Target, an RNA polymerase sigma-70 region 2 domain-containing protein from the PVC group: MQSLTPKEMDELVARVQRGDTAAFGDIVAEVQHDVRVFISTYASSASMIDEVLQAALVTCYQNIGQYELRGTFISWLKGIAKNTLRKELQQRSRQVAVEQDSLERVMIENSMIVLEQAEEDPRATRLSDCIAKLPQDLRSLLERKYIENIPVKSLAASLARKESWILVTLFRIRETLRICVSRGAA

Starting design, a 70-residue minibinder: SRERLLRIAIILLAMAMERPGNIVEEIREEGDGEDAEEAAREYTREFIRRVREALESGNLVRFLFDAVFN

A model of the two together, with the target as the first chain:
Amino acid sequence: MQSLTPKEMDELVARVQRGDTAAFGDIVAEVQHDVRVFISTYASSASMIDEVLQAALVTCYQNIGQYELRGTFISWLKGIAKNTLRKELQQRSRQVAVEQDSLERVMIENSMIVLEQAEEDPRATRLSDCIAKLPQDLRSLLERKYIENIPVKSLAASLARKESWILVTLFRIRETLRICVSRGAA
Amino acid sequence: SRERLLRIAIILLAMAMERPGNIVEEIREEGDGEDAEEAAREYTREFIRRVREALESGNLVRFLFDAVFN
């Protein structure tokens, strides 16, 4: 079957906009390979590509009334697919942060028990001493990142540094602390 | 001194949770998407389960310290 022109595609889209749901199947048949290839530029897993394609087509159908018939449907659909992939990746990263917040709340709610465990483990006191030995600017960065939970992007902006500089510096602080606490283990 | 020790435990938790996040990113870059994402989610769930067990068994600081500095 020959590819549809942009005008012919818009005619199918207009039919769907008027309530001809069968025309959407014809749209999917025409675009799914091209959109799948497009998604594969950003995702490497066949299963993720399929999930993003399916979600993008659902979003497309739900919002097809917002598309203006200007011969740009493929580009409009690819924009939906890219945003769908971005949302999926963001949701997975946010889940780790949500779980951290939940555990932190449990620890605060059980603070007497946590303190007792910290008092009984000399590693907590050693780490506290090692953190106190850090230069003030490095100690401040550590506390802003891990107690105040300030995002790396915000830290970079406030310090007029690249995000990579923040990440490397935090890695070096961790290594400095590792060495420091090991010396106390004698 | 007691308030300082609670802050240390919170810092340890925050630092320990970075590893699951970094492993998810590494798996995603090196692996096949859905399988890599499932492995990352299972790793995160297992880590969370271990943190809760360590709190209940009296080993929270030791567990978190090892997770950060091992």

The site is largely helical. The binder's first helix lies against target residues from Gln100 to Ser128 and reaches a patch formed by Lys145, Tyr146 and Arg174. Its second helix meets target Arg92, Glu99 and Leu103, and its third runs past target Gln117 and Arg123 toward Arg178. Every structure and binding outcome described here is a computed prediction, not a measurement. Each trial makes substitutions in the parent, the best binder so far.

Trial 1 combines R41Q, G58R and R62E, and the predicted effect is weaker binding. Binder Gln41 removes a positive charge near target Arg92 but finds no steady partner, while Arg58, in a loop, forms a salt bridge with target Glu116. Binder Glu62 still rests against target Arg123 but loses the backbone hydrogen bond to Asp121. The charges look better matched, yet the binder shifts and its first helix loses packing, which may outweigh that benefit.

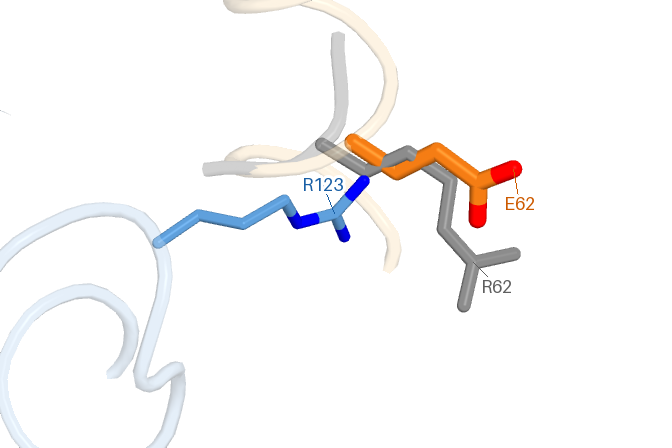
R62E beside target Arg123, with the old binder laid onto the new pose; in close-ups, the old side chain is gray, the new one orange and target residues blue. These views use one predicted model apiece and draw its polar contacts as dashes; only those that persist from model to model count as bonds in the text.

When trial 2 introduces L13Y into the parent, predicted binding declines. Binder Leu13, in the first helix, packs against target Leu103, Glu104 and Met107. Tyrosine keeps the latter two and hydrogen-bonds to the backbone of Leu103, but the binder moves and its Leu5, Leu6 and Ile10 each lose a contact. The rigid ring may be too bulky here.

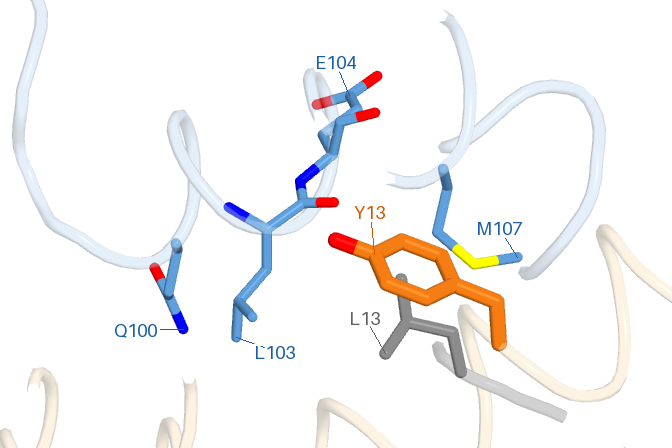
L13Y among target Gln100, Leu103, Glu104 and Met107.

In trial 3, P20N appears to leave predicted affinity higher. Neither residue at this first-helix position touches the target steadily, so direct contacts do not explain the gain. Removing proline may relax the backbone, and the second helix does pick up contacts with target Ser45, Ala46 and Val106. P20N is carried forward.

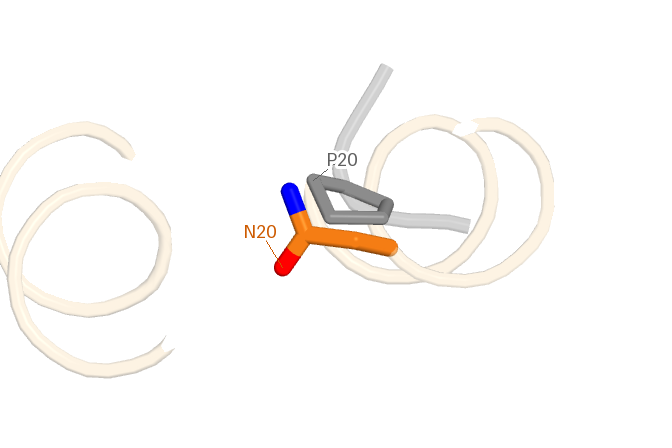
P20N, with no target residue close enough to be drawn.

Trial 4, L5A, is computed to be neutral for binding. Binder Leu5 touches target Ala118, Glu119 and Ala124, whereas the shorter alanine touches Leu115, and its neighbors in the first helix find new partners. A large side chain seems dispensable here, but the parent is retained.

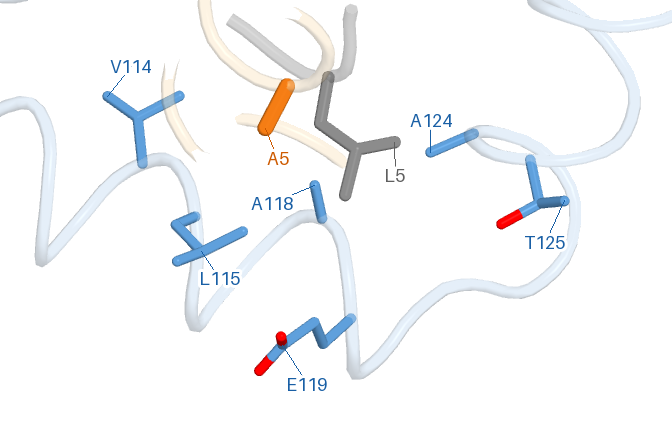
L5A near target Leu115, Ala118, Glu119 and Ala124.

Trial 5 brings together A9F, E18D and F69G, and the predicted result is much weaker binding. Binder Phe9 gains packing against target Met107 and Val114. However, binder Glu18 in the first helix has salt bridges to target Lys145 and Arg174 and a hydrogen bond to Tyr146, and aspartate, one carbon shorter, loses all three. In the third helix, Gly69 gives up the ring's packing against target Leu127 and Arg178. Either loss could contribute.

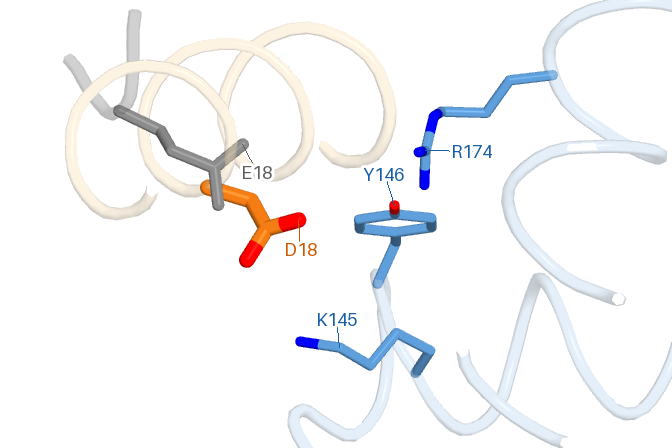
E18D facing target Lys145, Tyr146 and Arg174.

With R52F in trial 6, modelled binding holds steady. Binder Arg52, in the second helix, forms a salt bridge with target Glu99 and a hydrogen bond with Ser102. Phenylalanine gives these up, keeps the contact with target Leu103 and adds Val106. Nonpolar packing seems to offset the polar losses, and the parent stays.

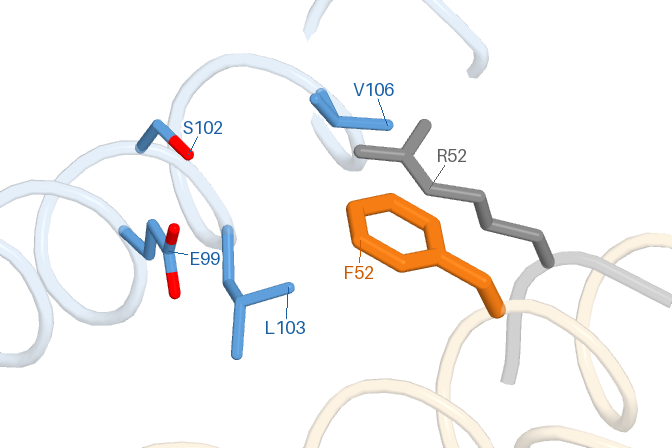
R52F beside target Glu99, Ser102, Leu103 and Val106.

In trial 7, it would seem that R2M, A9R and N59T lower the predicted affinity. Binder Met2 moves from target Leu115 to Gln117 and Ala118, Arg9 hydrogen-bonds to target Asn110 and touches Val114, and Thr59 has no steady contact. The binder shifts, pulling its Leu13 off target Leu103 and Glu104. Fitting a long arginine in place of alanine may force this movement, though its role is not isolated.

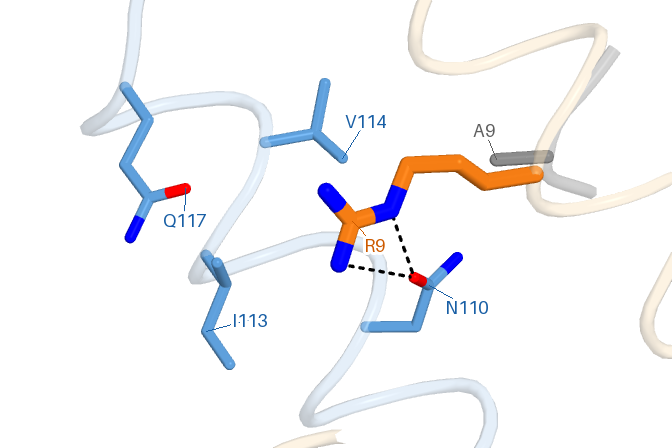
A9R near target Asn110 and Val114, with the old binder laid onto the new pose.

Trial 8, L6I, is predicted to be neutral. In the first helix, binder Ile6 keeps leucine's contact with target Ser111 and adds Val114 and Leu115. The two side chains are alike in size and greasiness, which may be why the added contacts count for little. Leu6 stays.

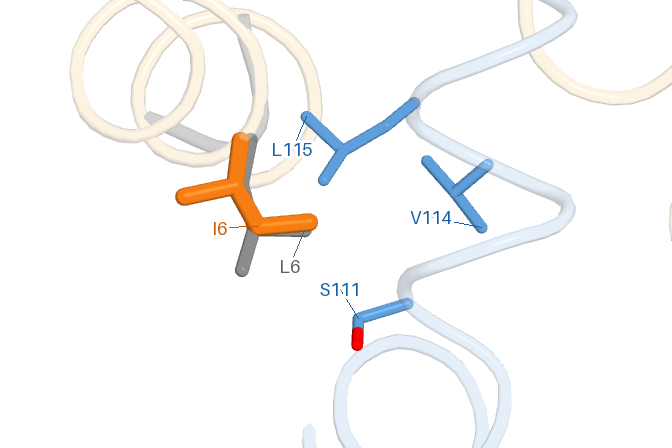
L6I against target Ser111, Val114 and Leu115.

For R2F, E18R and E37Y in trial 9, the predicted effect is far weaker binding. The variant cannot be placed reliably on the target, so only the old contacts offer clues. Binder Arg2 rests on target Leu115, Glu37 pairs with target Arg92, and Glu18 with target Lys145 and Arg174. Removing both acids, and putting a positive charge where two others await it, plausibly disrupts the interface.

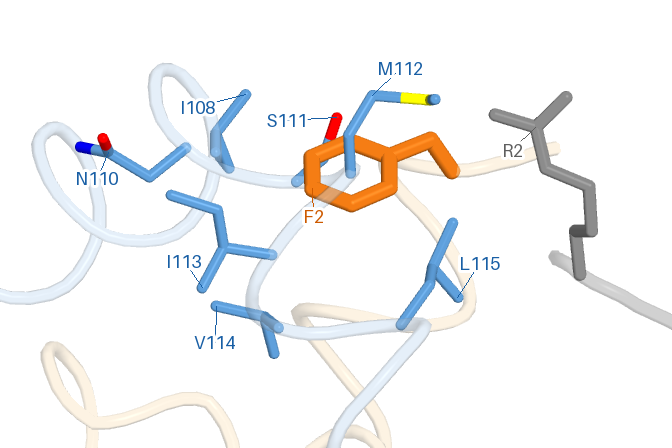
R2F near target Ser111, Met112 and Leu115, with the variant laid onto the earlier design's pose.

When L60R enters the parent in trial 10, computed binding falls. Binder Leu60, early in the third helix, packs against target Met107 and makes a backbone hydrogen bond to Gln117. Arginine loses both and touches target Ile113 instead, as the binder shifts. A long, charged side chain probably suits this nonpolar spot poorly.

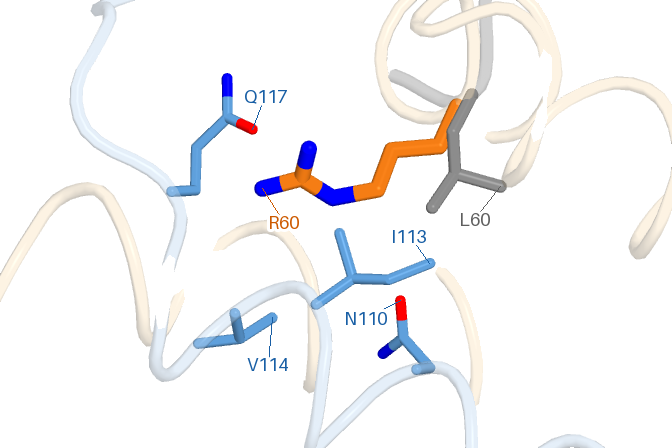
L60R near target Ile113, Val114 and Gln117, with the old binder laid onto the new pose.

Trial 11 makes E18S alone, which leaves predicted affinity lower. Serine loses both salt bridges, to target Lys145 and Arg174, and only grazes Tyr146, which binder Ile11 also stops packing against. This single substitution supports what the aspartate and arginine variants suggest: the patch seems to need both the charge and the reach of glutamate.

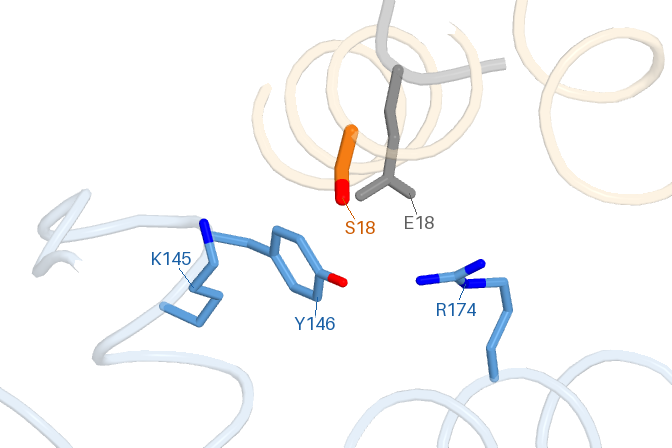
E18S facing target Lys145, Tyr146 and Arg174.

Trial 12 joins R2K, N59A and F69V, a set modelled as unfavorable for binding. Binder Lys2 keeps the contact with target Leu115, and Ala59, like asparagine, only brushes target Gln117. The clearest change is at binder Val69, which loses target Leu127 and hardly reaches Arg178. Lost bulk here is a plausible cause, although the second helix also sheds contacts.

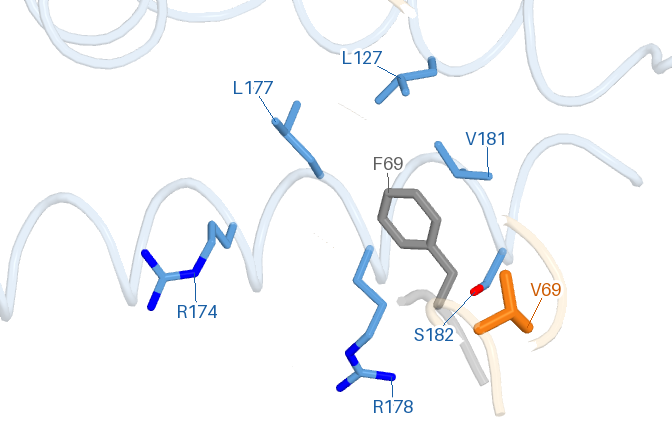
F69V near target Leu127, Arg178, Val181 and Ser182.

The expected effect of N59L, L60A and F69M in trial 13 is that binding gets neither stronger nor weaker. Binder Leu59 and Ala60 both make backbone hydrogen bonds to target Gln117, though alanine loses Met107. Binder Met69 trades target Leu127 for Arg174 and Leu177 while keeping Arg178, so a long, flexible nonpolar chain may stand in for the ring. The binder shifts, and the parent is kept.

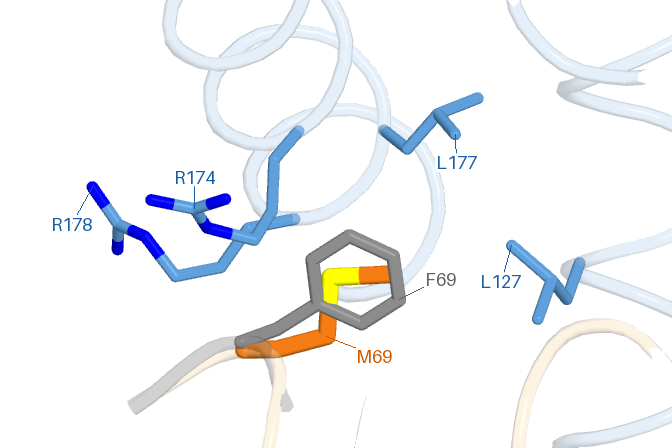
F69M near target Arg174, Leu177 and Arg178, with the old binder laid onto the new pose.

When trial 14 introduces L13Q, R41V and R62S, predicted binding improves. The binder shifts, and its Gln13 leaves target Leu103 and Glu104, hydrogen-bonds to the backbone of Met107 and touches Val114. Binder Val41 removes the like charge near target Arg92 and packs against Gln95 and Val96. Binder Ser62 hydrogen-bonds to target Arg123, which arginine only skimmed. Trial 1 also removes these two arginines without benefit, so the replacements or the accompanying substitutions evidently matter. All three are carried forward, with the credit undivided.

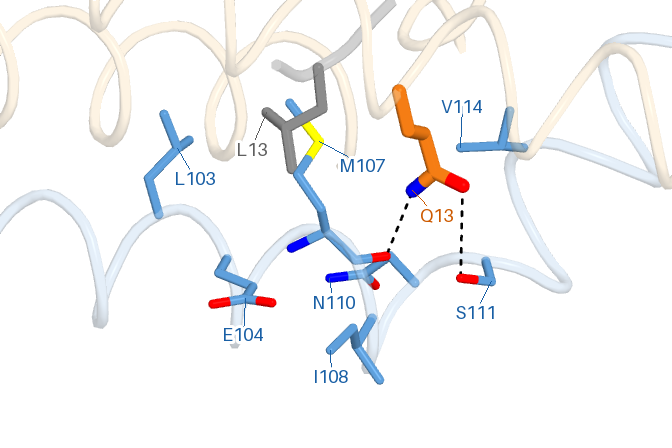
L13Q among target Leu103, Glu104, Met107 and Val114.

In trial 15, M17Y, N59T and V61I seem to leave computed affinity where it was. Binder Tyr17 keeps target Leu103 and Glu104 but loses Met107, and Thr59 remains marginal. In the third helix, Ile61 loses target Val114 but preserves valine's packing against Gln117, Ala118 and Asp121 and its backbone hydrogen bond. The interface changes little, and the parent stands.

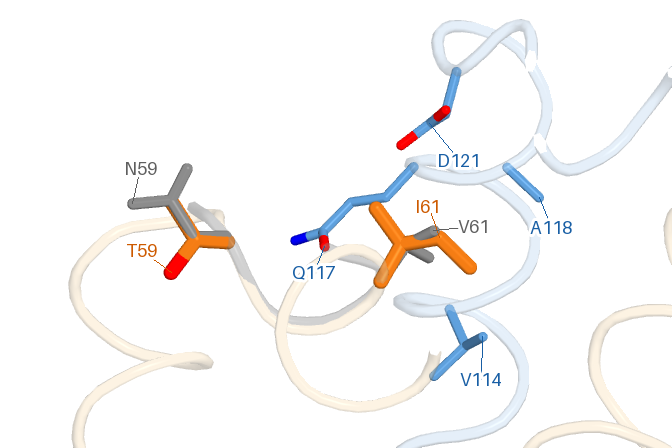
V61I and N59T near target Val114, Gln117, Ala118 and Asp121.

Trial 16, with L6V, D32N and V61R, is predicted to be unfavorable. Binder Val6 still touches target Leu115, and Asn32, in a loop, loses only a faint contact with target Ser44. Binder Arg61 exchanges all of valine's packing and its bond to target Gln117 for a hydrogen bond to the backbone of Glu119. That poor exchange is the most visible explanation.

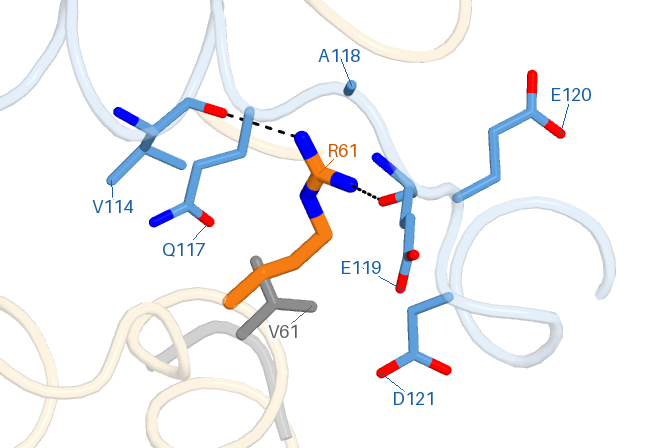
V61R near target Gln117, Ala118, Glu119 and Asp121.

Trial 17 makes L5K, R28Y and F69W, and the computed effect is weaker binding. Binder Lys5 keeps target Glu119 but loses Ala124, and Tyr28 loosens arginine's contact with target Val96. Binder Trp69 keeps target Leu177 and Arg178 and hydrogen-bonds to the backbone of Arg174, but loses Leu127. Each position gives up some packing, so no single cause stands out.

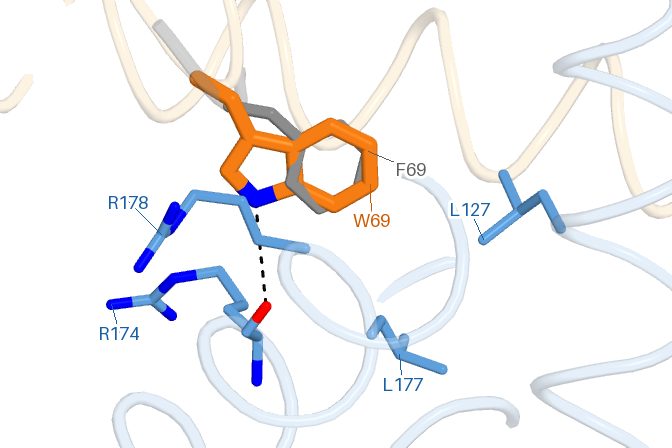
F69W among target Leu127, Arg174, Leu177 and Arg178.

When trial 18 puts L5A, L55A and V61F into the parent, modelled binding strengthens. Binder Ala5 touches target Ala118 and Glu119 in place of Glu119 and Ala124, while Ala55 in the second helix withdraws from target Asn110 and Ile113. Binder Phe61 loses target Val114, keeps valine's other contacts and extends to Arg123 and Ala124. The ring may use space freed by shortening binder Leu5, and since L5A alone is neutral in an earlier parent, the substitutions may work together. All three are kept.

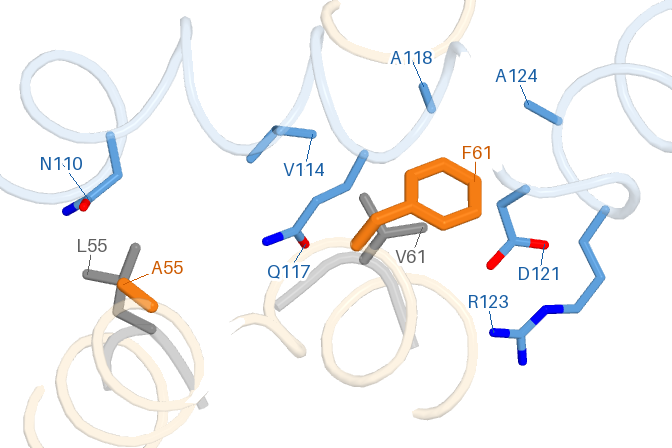
V61F and L55A near target Asn110, Gln117, Ala118, Asp121, Arg123 and Ala124.

The best design carries L5A, L13Q, P20N, R41V, L55A, V61F and R62S. It has a confidently modelled interface and is predicted to bind far better than the starting design.

Final design: SRERALRIAIILQAMAMERNGNIVEEIREEGDGEDAEEAAVEYTREFIRRVREAAESGNLFSFLFDAVFN

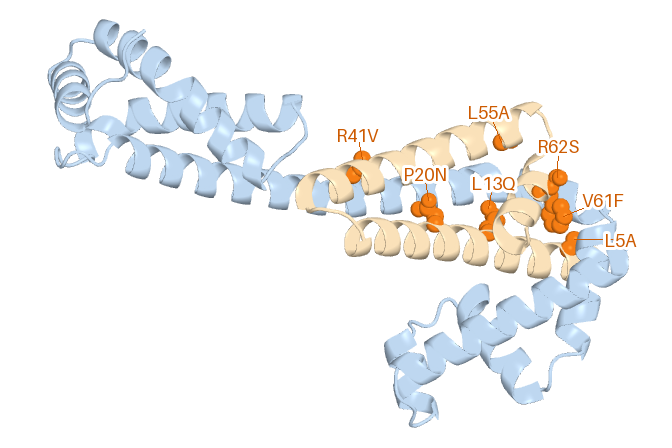
The whole final complex, with the target pale blue, the binder pale orange and side chains that differ from the start as orange spheres.

For this target, the predictions most clearly favor glutamate at binder position 18, reaching target Lys145, Tyr146 and Arg174. They favor nonpolar packing along the third helix: leucine at 60, phenylalanine at 61 beside target Ala118 and Ala124, and phenylalanine or perhaps methionine at 69 against target Leu177 and Arg178. They also favor asparagine over proline at binder position 20 and, as a group, glutamine at 13, valine at 41 and serine at 62 near target Met107, Val96 and Arg123, respectively. Binder positions 5, 6 and 52 tolerate some variation.

The predictions argue against serine at binder position 18, tyrosine at 13 and arginine at 60. With less certainty, because these come in combinations, they also disfavor aspartate or arginine at 18, arginine at 61, and glycine, valine or tryptophan at 69. A new hydrogen bond or salt bridge does not by itself raise predicted affinity, especially when it comes at the cost of existing packing.